# Side-chain chemistry at an antibody interface with NAD-dependent DNA ligase

A binder for this site on NAD-dependent DNA ligase must satisfy several kinds of chemistry at once. Aromatic and aliphatic side chains lie beside a short polar loop, with acidic residues on one flank and a helix of mixed charge on the other. The problem is to cover the nonpolar surface while leaving polar groups with suitable partners.

The target sequence, which may represent one domain of the enzyme, is: MDIKELINRRRRQIVLHSYLYYQLNTNIISDHTYDAWCKELAELQQKHPEESGAVEYLCKEFKDFDGSTGFHLGDADHSSHDKAMRLLRYHEKRRGS

The starting antibody Fv is: VH: QVQLVQSGAEVKKPGSSVKVSCKASGYTITDYQNHWVRQAPGQGLEWIGYIWLVLSSTEYNQKFKDKATITADESTNTAYMELSSLRSEDTAVYYCARLAPLSNYWGQGTLVTVSS VL: DIQMTQSPSTLSASVGDRVTITCSASSSVRRLHWYQQKPGKAPKLLIYTISNLASGVPARFSGSGSGTEFTLTISSLQPDDFATYYCHQSNSNPHTFGQGTKVEVK

Backbone model:
């Protein structure tokens, strides 16, 4: 798997799930899983500084990301609300069926 | 500017019901949880439950499941809580609120007084 | 249900004092918040998710803790800080609050 693609995917996952918690007071994954994702991304970025620097998605916001809380990421992306609504409706449909 | 404005104080007799409104402005209530919290005189805060219209979801504290009914009207951007079979112990200030960490807003509270 | 117990129930303090309020949960929580409430007013969020200062809240307020034990600290009490303080868990339903800590003039 391309390391740039993995870092890009993880940034987007973390931003979306940070929005769910900090703006909507909900989650689709456990707090433990969310923490693991944050730690994994911080380690990937430290291990692969060139690939990390080449990922454009929220590059300023992730520059000093250390894997701690994502509270500042919960309002970093204008599209997070619409993405969250689609994800919540999809997840609720699977739980309800 | 996000704002939650509640209906005015109510004085009720035991056995009756009351419906408290919570009109939201600055956002569309459909996408966000609307919570209800009560505070009896001189007492602490008790969570009653919430409605979340985008998921057609309500959640209740078990203590209030036979007392409170939470609804909302998208067309007026207003949430409601109805209390049934009122008793003197239901005398309290009732708040509506958004309770997310980065989205925390409270109505001004509605005093419901139940006395014979 | 997760029970939240605050200590002390009442605290007498003077302007300039360091004030410490504790909150104990009956099981582990991560989504622990602190509110300030003045008479006749709705609660105001001070600290969210254990240690994060809410927007517009003075830097003299701080939160710490983990697991089941949490602390709200006011580093130098101001006249505006005489109020009742509540911890709140949103880790699981039902949400629960501590019974409150009233900080009053000594």
């Amino acid at each position: 798997m391309d390391i740039k693609e993995l870092i890009n995917r993880r940034r987007r996952q973390i931003v979306l799930h940070s929005y769910l918690y900090y703006q909507l007071n909900t989650n689709i994954i456990s707090d433990h899983t969310y923490d693991a994702w944050c730690k994994e991304l911080a380690e990937l970025q430290q291990k692969h500084p060139e690939e990390s620097g080449a990922v454009e998605y929220l590059c300023k916001e992730f520059k000093d990301f250390d894997g701690s809380t994502g509270f500042h990421l919960g309002d970093a992306d204008h599209s997070s609300h619409d993405k969250a609504m689609r994800l919540l409706r999809y997840h609720e449909k699977r739980r309800g069926s | 500017q996000v704002q939650l404005v509640q209906s005015g104080a109510e004085v009720k007799k035991p056995g009756s019901s009351v419906k408290v409104s919570c009109k939201a402005s600055g956002y569309t209530i459909t996408d966000y949880q609307n919570h209800w919290v009560r505070q009896a005189p001189g007492q602490g805060l008790e969570w009653i439950g919430y409605i979340w219209l985008v998921l057609s979801s309500t959640e209740y504290n078990q203590k209030f499941k036979d007392k409170a009914t939470i609804t909302a009207d998208e067309s007026t951007n207003t949430a409601y809580m109805e209390l049934s079979s009122l008793r003197s112990e239901d005398t309290a200030v009732y708040y509506c609120a958004r309770l997310a960490p980065l989205s925390n807003y409270w109505g001004q509270g509605t005093l419901v007084t139940v006395s014979s | 249900d997760i029970q939240m117990t605050q200590s002390p129930s009442t605290l007498s303090a003077s302007v300039g004092d360091r004030v410490t309020i504790t909150c104990s949960a009956s099981s582990s929580v991560r989504r622990l918040h602190w509110y300030q409430q003045k008479p006749g007013k709705a609660p105001k969020l001070l600290i969210y998710t254990i240690s994060n200062l809410a927007s517009g809240v003075p830097a003299r307020f701080s939160g710490s803790g983990s697991g089941t034990e949490f602390t709200l600290t006011i580093s130098s009490l101001q006249p505006d800080d005489f109020a009742t303080y509540y911890c709140h868990q949103s880790n699981s339903n039902p949400h629960t609050f501590g019974q409150g800590t009233k900080v009053e003039v000594k």

Binder residues carry the prefix H: or L: for the heavy or light chain and are numbered sequentially along each chain, while target residues have no prefix. Each variant is made from the best design so far and compared with it, and mutations are carried forward only where stated. All structures and binding effects are computed estimates, which only experiment could confirm.

## The light-chain edge

Introducing L:Tyr48Lys gives a predicted improvement in binding. The framework tyrosine lies against Tyr22 and Phe71, whereas lysine touches only Phe71. H:Leu102 gains contact with Gln23 and Phe71, and L:Thr49 gives up a hydrogen bond to Tyr21 while reaching Phe71. Removing the ring may let these neighbours settle more closely. This variant becomes the best design so far.

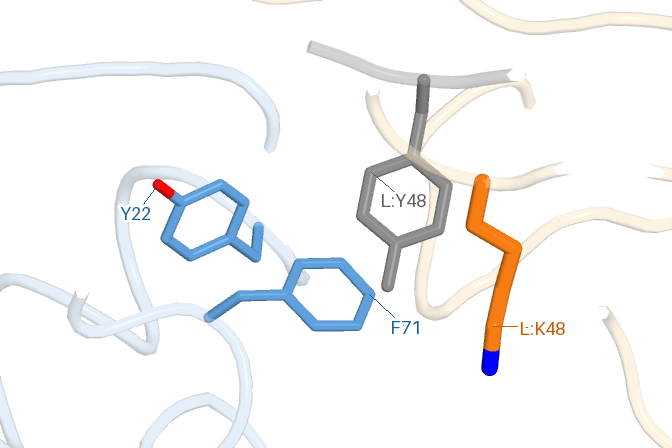
L:Tyr48Lys beside Tyr22 and Phe71, with the old side chain in gray, the new one in orange and target residues in blue. Here and below, any dashes link polar atoms that lie close in one sampled model; some don't hold up in repeat predictions, and the text doesn't count them.

The L:Arg30Phe change is expected to hurt binding. This CDR-L1 arginine forms salt bridges with the target's Asp31 and Asp35, while phenylalanine rests against Tyr21 instead. An aromatic contact apparently cannot replace charge pairing at this acidic patch.

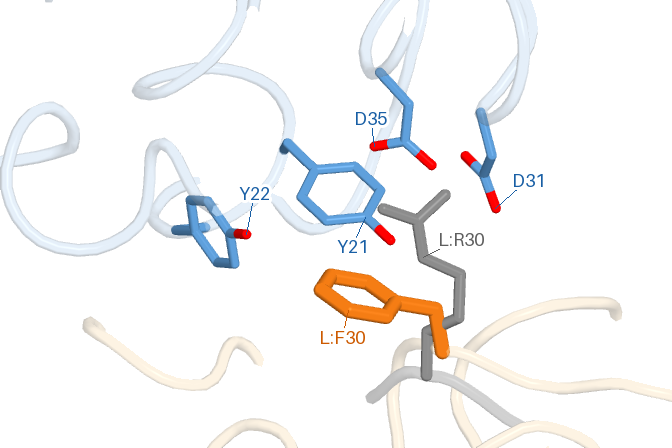
L:Arg30Phe with the target's Tyr21, Tyr22, Asp31 and Asp35.

## CDR-H1 and CDR-H3 around Tyr22 to Asn25

Variant H:Gln33Phe shows a large loss in predicted affinity. The CDR-H1 glutamine hydrogen-bonds to the backbone of Leu24, and with phenylalanine the complex has no reliable modelled arrangement. A rigid ring may fit poorly where a flexible polar chain meets the target's backbone.

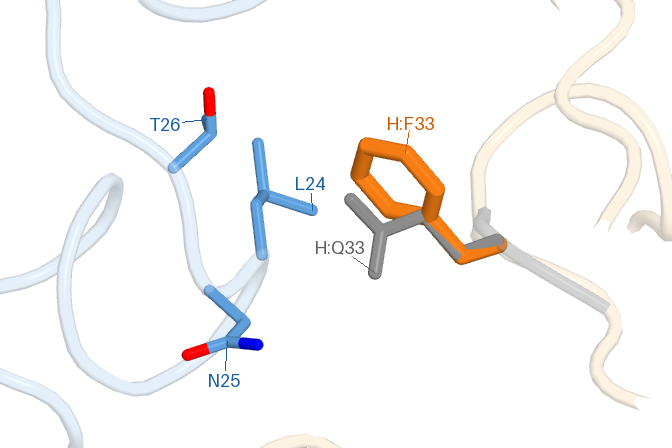
H:Gln33Phe near Leu24, Asn25 and Thr26.

For H:Ala100His + H:Pro101Tyr, the binding outlook is likely strongly negative. The original CDR-H3 pair sits against Gln23, Tyr22 and Phe71, but the variant cannot be placed with confidence. Two larger side chains may crowd the loop, although neither can be blamed individually.

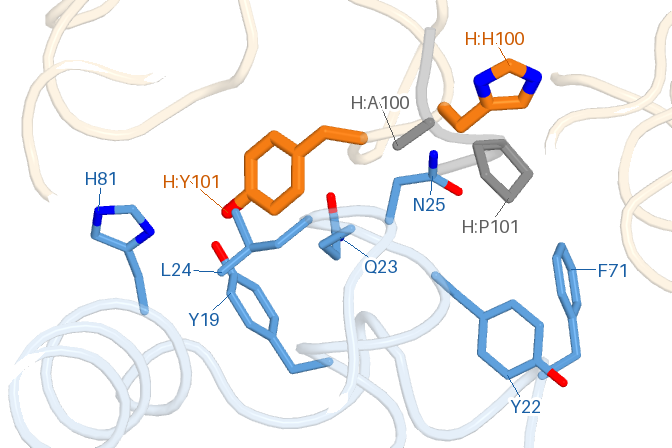
H:Ala100His + H:Pro101Tyr laid onto the earlier design's pose, near Tyr22, Gln23, Leu24, Asn25 and Phe71.

Introducing H:Ala100Pro brings a steep predicted decline in binding. Alanine contacts Gln23, whereas proline leaves the binding geometry uncertain. Proline removes a backbone NH and, directly before H:Pro101, may force an unsuitable loop shape.

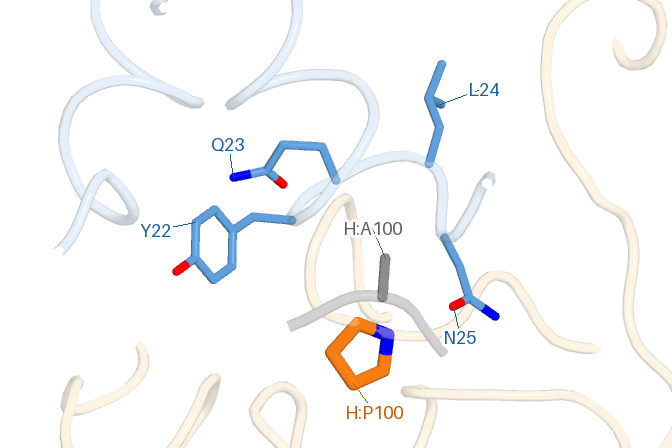
H:Ala100Pro near Tyr22, Gln23, Leu24 and Asn25.

The H:Gln33Asn change is predicted to hurt binding severely. Asparagine keeps the amide that glutamine offers to the Leu24 backbone but is one methylene shorter, and no dependable pose emerges. Polarity alone seems insufficient here, so reach and shape probably matter too.

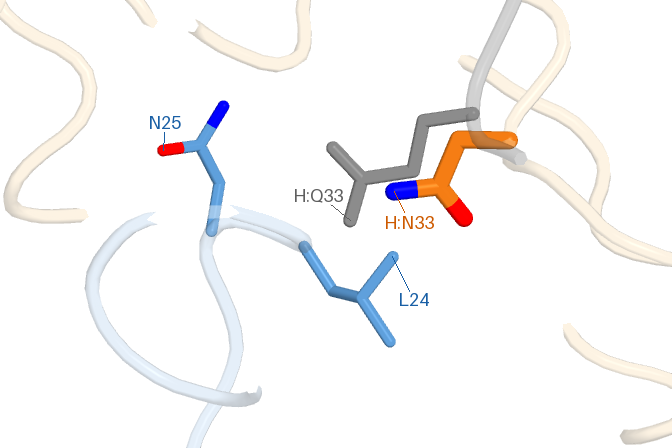
H:Gln33Asn beside Leu24 and Asn25.

Variant H:Pro101Trp has a large computed loss in affinity. Tryptophan retains proline's contacts with Tyr22 and Phe71, adds Gln23 and Asp75, and hydrogen-bonds to the Tyr22 backbone. However, H:Leu102 loses its own backbone hydrogen bond to Tyr22 and its packing against Tyr22 and Gly74. The indole seems to win contacts by displacing a more valuable neighbour.

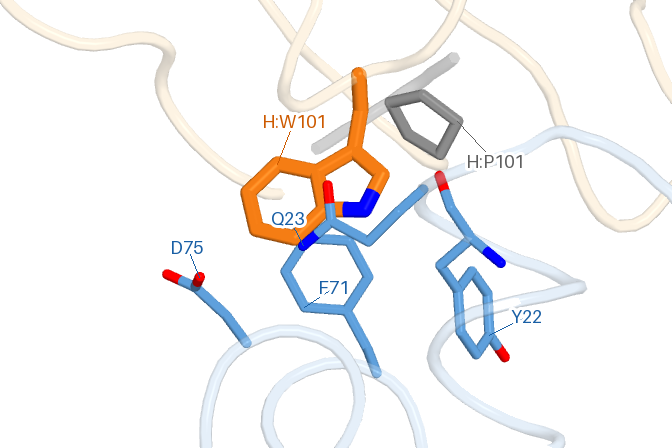
H:Pro101Trp with Tyr22, Gln23, Phe71 and Asp75.

## The flanks of the site

The expected effect of L:Arg31Ser on binding is about neutral. This CDR-L1 arginine touches Tyr21 and forms a salt bridge with the target's Asp31, while serine makes no lasting contact. The bridge may be dispensable because L:Arg30 already pairs with the same aspartate.

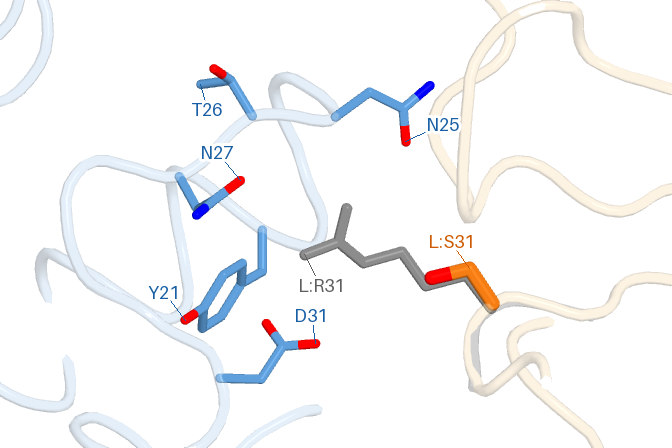
L:Arg31Ser near the target's Tyr21, Asn25, Asn27 and Asp31.

Introducing H:Leu55Arg + L:Lys48Pro improves predicted binding. In CDR-H2, arginine preserves leucine's contact with Leu88 and turns simple packing against Glu92 into a salt bridge, despite the like charge of nearby Arg95. Proline touches Phe71 as lysine does, and H:Asp31 gains a salt bridge with Arg89. Better charge pairing is a plausible explanation, but the two mutations are not tested separately. Both are carried forward.

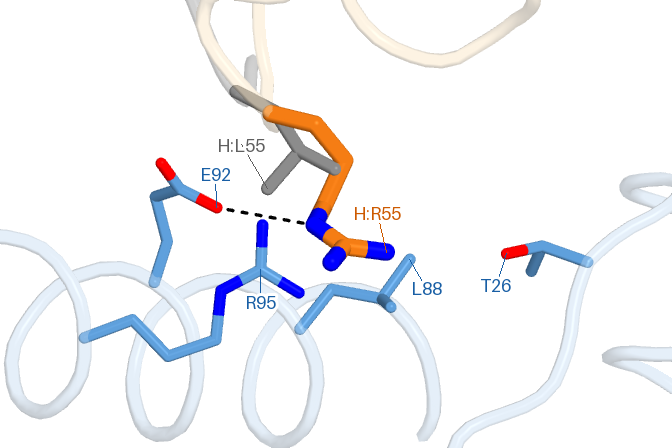
H:Leu55Arg with Thr26, Leu88, Glu92 and Arg95.

## The heavy-chain loops and adjoining CDR-L2

The H:Ile29Val change is predicted to be roughly neutral for binding. Neither side chain makes steady contact with the target, so trimming a methyl group from this CDR-H1 position probably leaves the interface undisturbed.

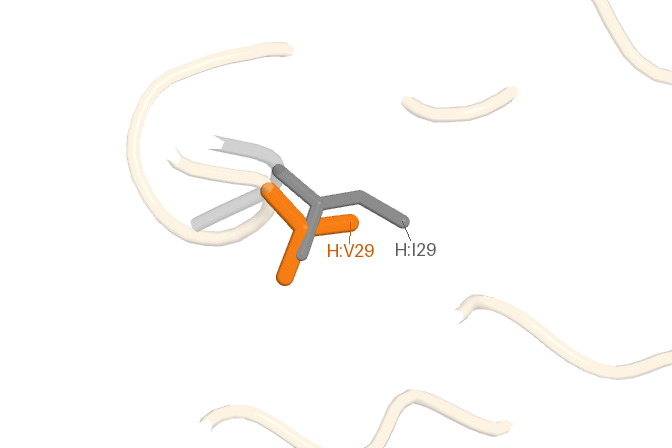
H:Ile29Val, with no target residue close enough to be drawn.

Variant H:Leu102Thr + L:Asn52Trp shows a loss in modelled affinity. Threonine keeps the backbone bond to Tyr22 and adds hydrogen bonds to Tyr22 and Gln23, but lacks leucine's contacts with Gly74 and Asp75. The CDR-L2 tryptophan extends from Phe71 to His72, while H:Gln33 loses its bond to Leu24. Polar bonds may be poor compensation for leucine's packing, though either mutation could be responsible.

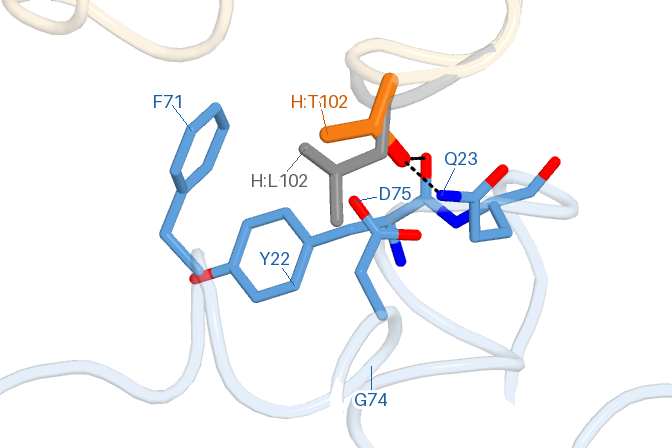
H:Leu102Thr with Tyr22, Gln23, Phe71, Gly74 and Asp75.

For H:Pro101Ser, binding is likely to stay about the same. Serine still lies against Tyr22, and its backbone NH, which proline lacks, allows a hydrogen bond to that residue's backbone. Elsewhere, L:Arg31 trades its salt bridge for bonds to Asn25, and H:Gln33 lets go of Leu24. Taken with the tryptophan result, this suggests that small size matters more here than the proline ring.

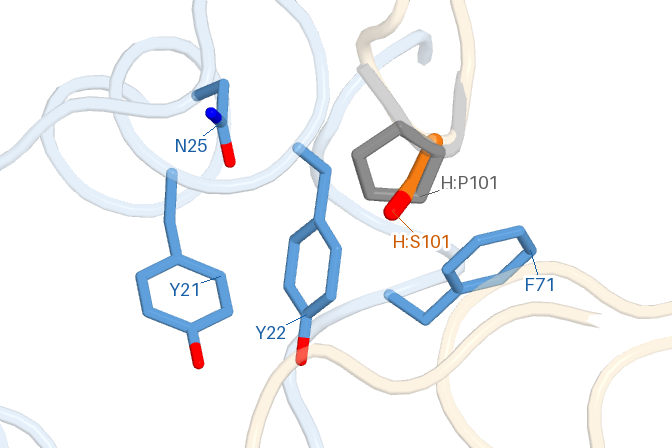
H:Pro101Ser near Tyr21, Tyr22, Asn25 and Phe71.

Introducing H:Trp52Phe yields a predicted improvement in binding. The CDR-H2 tryptophan spans Leu24, Thr26 and Leu88, whereas phenylalanine touches only Thr26. H:Gln33 moves its hydrogen bond from the Leu24 backbone to that of Asn25, and H:Arg55 gains one to the Asn27 backbone. The smaller ring may let these polar neighbours approach the target's loop. This variant becomes the best design so far.

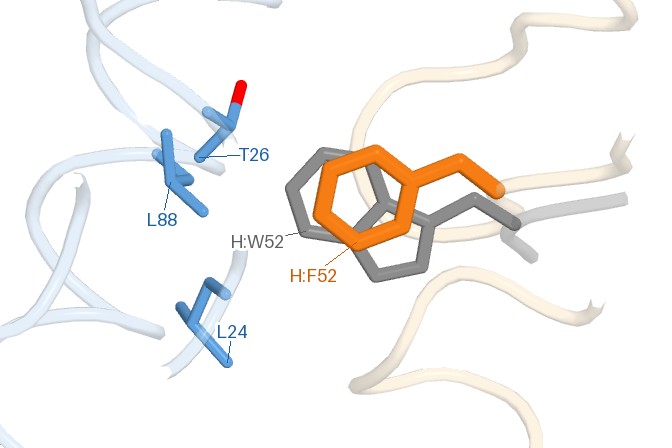
H:Trp52Phe with Leu24, Thr26 and Leu88.

The H:Phe52Trp + H:Leu102Gly change is expected to hurt binding. Tryptophan regains Leu24 and Leu88, while H:Gln33 loses its hold on Asn25. Glycine keeps the backbone bond to Tyr22 and adds one to Gln23, but all of leucine's packing disappears. Because the variant also reverses a favourable mutation, the cost of glycine itself is unclear.

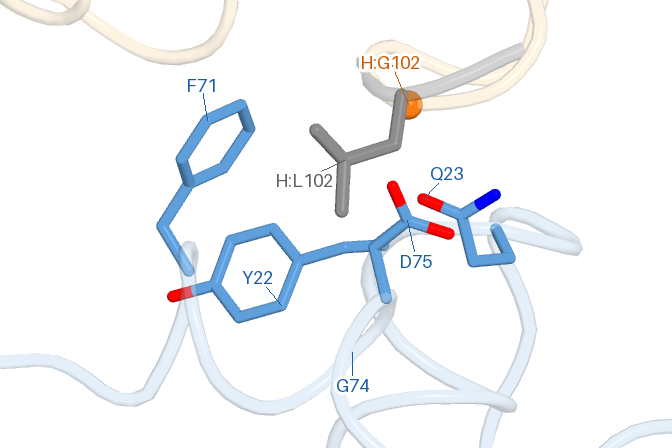
H:Leu102Gly near Tyr22, Gln23, Phe71, Gly74 and Asp75.

Variant H:Gln33Tyr gives a large loss in predicted affinity. Tyrosine packs against and hydrogen-bonds to Thr26 in place of glutamine's interactions with Asn25, and H:Leu102 loses Gly74 and Asp75. Together with phenylalanine and asparagine, this points to a position that needs glutamine's particular length and flexibility.

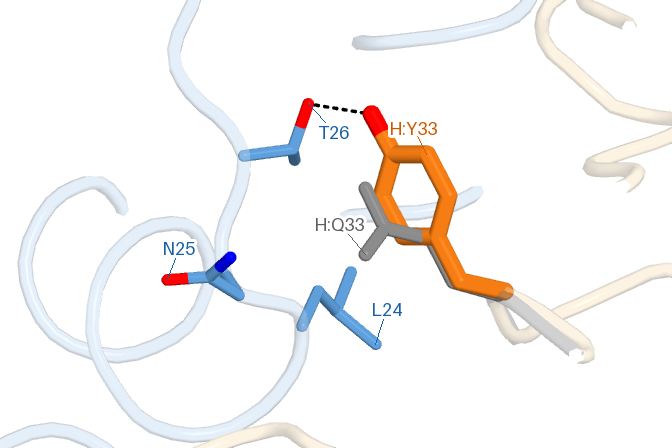
H:Gln33Tyr beside Leu24, Asn25 and Thr26.

For H:Asp31Glu + L:Asn52Gly, the likely binding outlook is neutral. Glutamate preserves aspartate's hydrogen bond to His81, contact with Met85 and salt bridge with Arg89, although it no longer packs against His81. Glycine gives up asparagine's contact with Phe71. Both positions appear tolerant, unless opposing effects cancel.

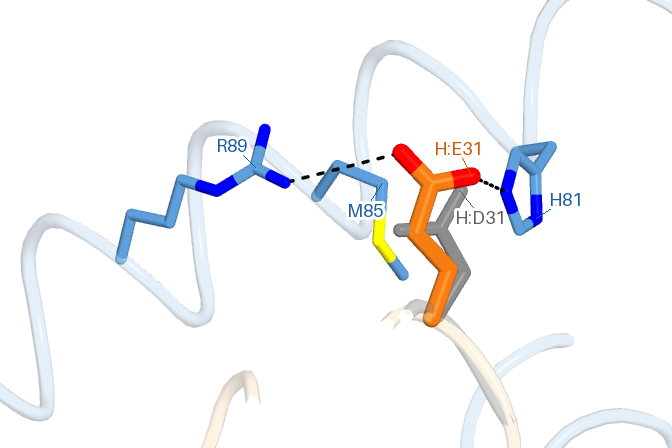
H:Asp31Glu with His81, Met85 and Arg89.

## The interface as a whole

The best design overall carries H:Trp52Phe + H:Leu55Arg + L:Tyr48Pro. It has a confidently modelled interface and is predicted to bind far better than the starting antibody.

Its sequence is: VH: QVQLVQSGAEVKKPGSSVKVSCKASGYTITDYQNHWVRQAPGQGLEWIGYIFLVRSSTEYNQKFKDKATITADESTNTAYMELSSLRSEDTAVYYCARLAPLSNYWGQGTLVTVSS VL: DIQMTQSPSTLSASVGDRVTITCSASSSVRRLHWYQQKPGKAPKLLIPTISNLASGVPARFSGSGSGTEFTLTISSLQPDDFATYYCHQSNSNPHTFGQGTKVEVK

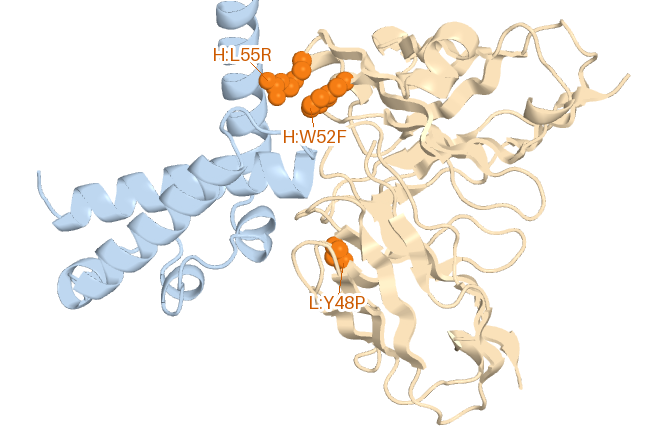
The final complex, with the target in pale blue, the binder in pale orange and the side chains that differ from the start as orange spheres.

At the centre, the predictions favour a compact CDR-H3, with alanine at H:100, a small residue such as proline or serine at H:101, and H:Leu102 bonding to the Tyr22 backbone while packing from Tyr22 and Gln23 across to Phe71, Gly74 and Asp75. The target's polar loop is best met by glutamine at H:33, with phenylalanine preferred to tryptophan at H:52. Beside Phe71, the better designs have a nonaromatic residue at L:48.

On the flanks, the predictions favour complementary charge: arginine at L:30 for the target's Asp31 and Asp35, probably arginine at H:55 for Glu92, and an acidic residue at H:31 for His81 and Arg89. L:31, H:29 and perhaps L:52 appear more permissive. The changes to avoid are replacing H:Gln33, placing proline at H:100 or a large ring at H:101, and removing the charge at L:30. Extra contacts made by one side chain seem to count for little when they cost its neighbours their fit.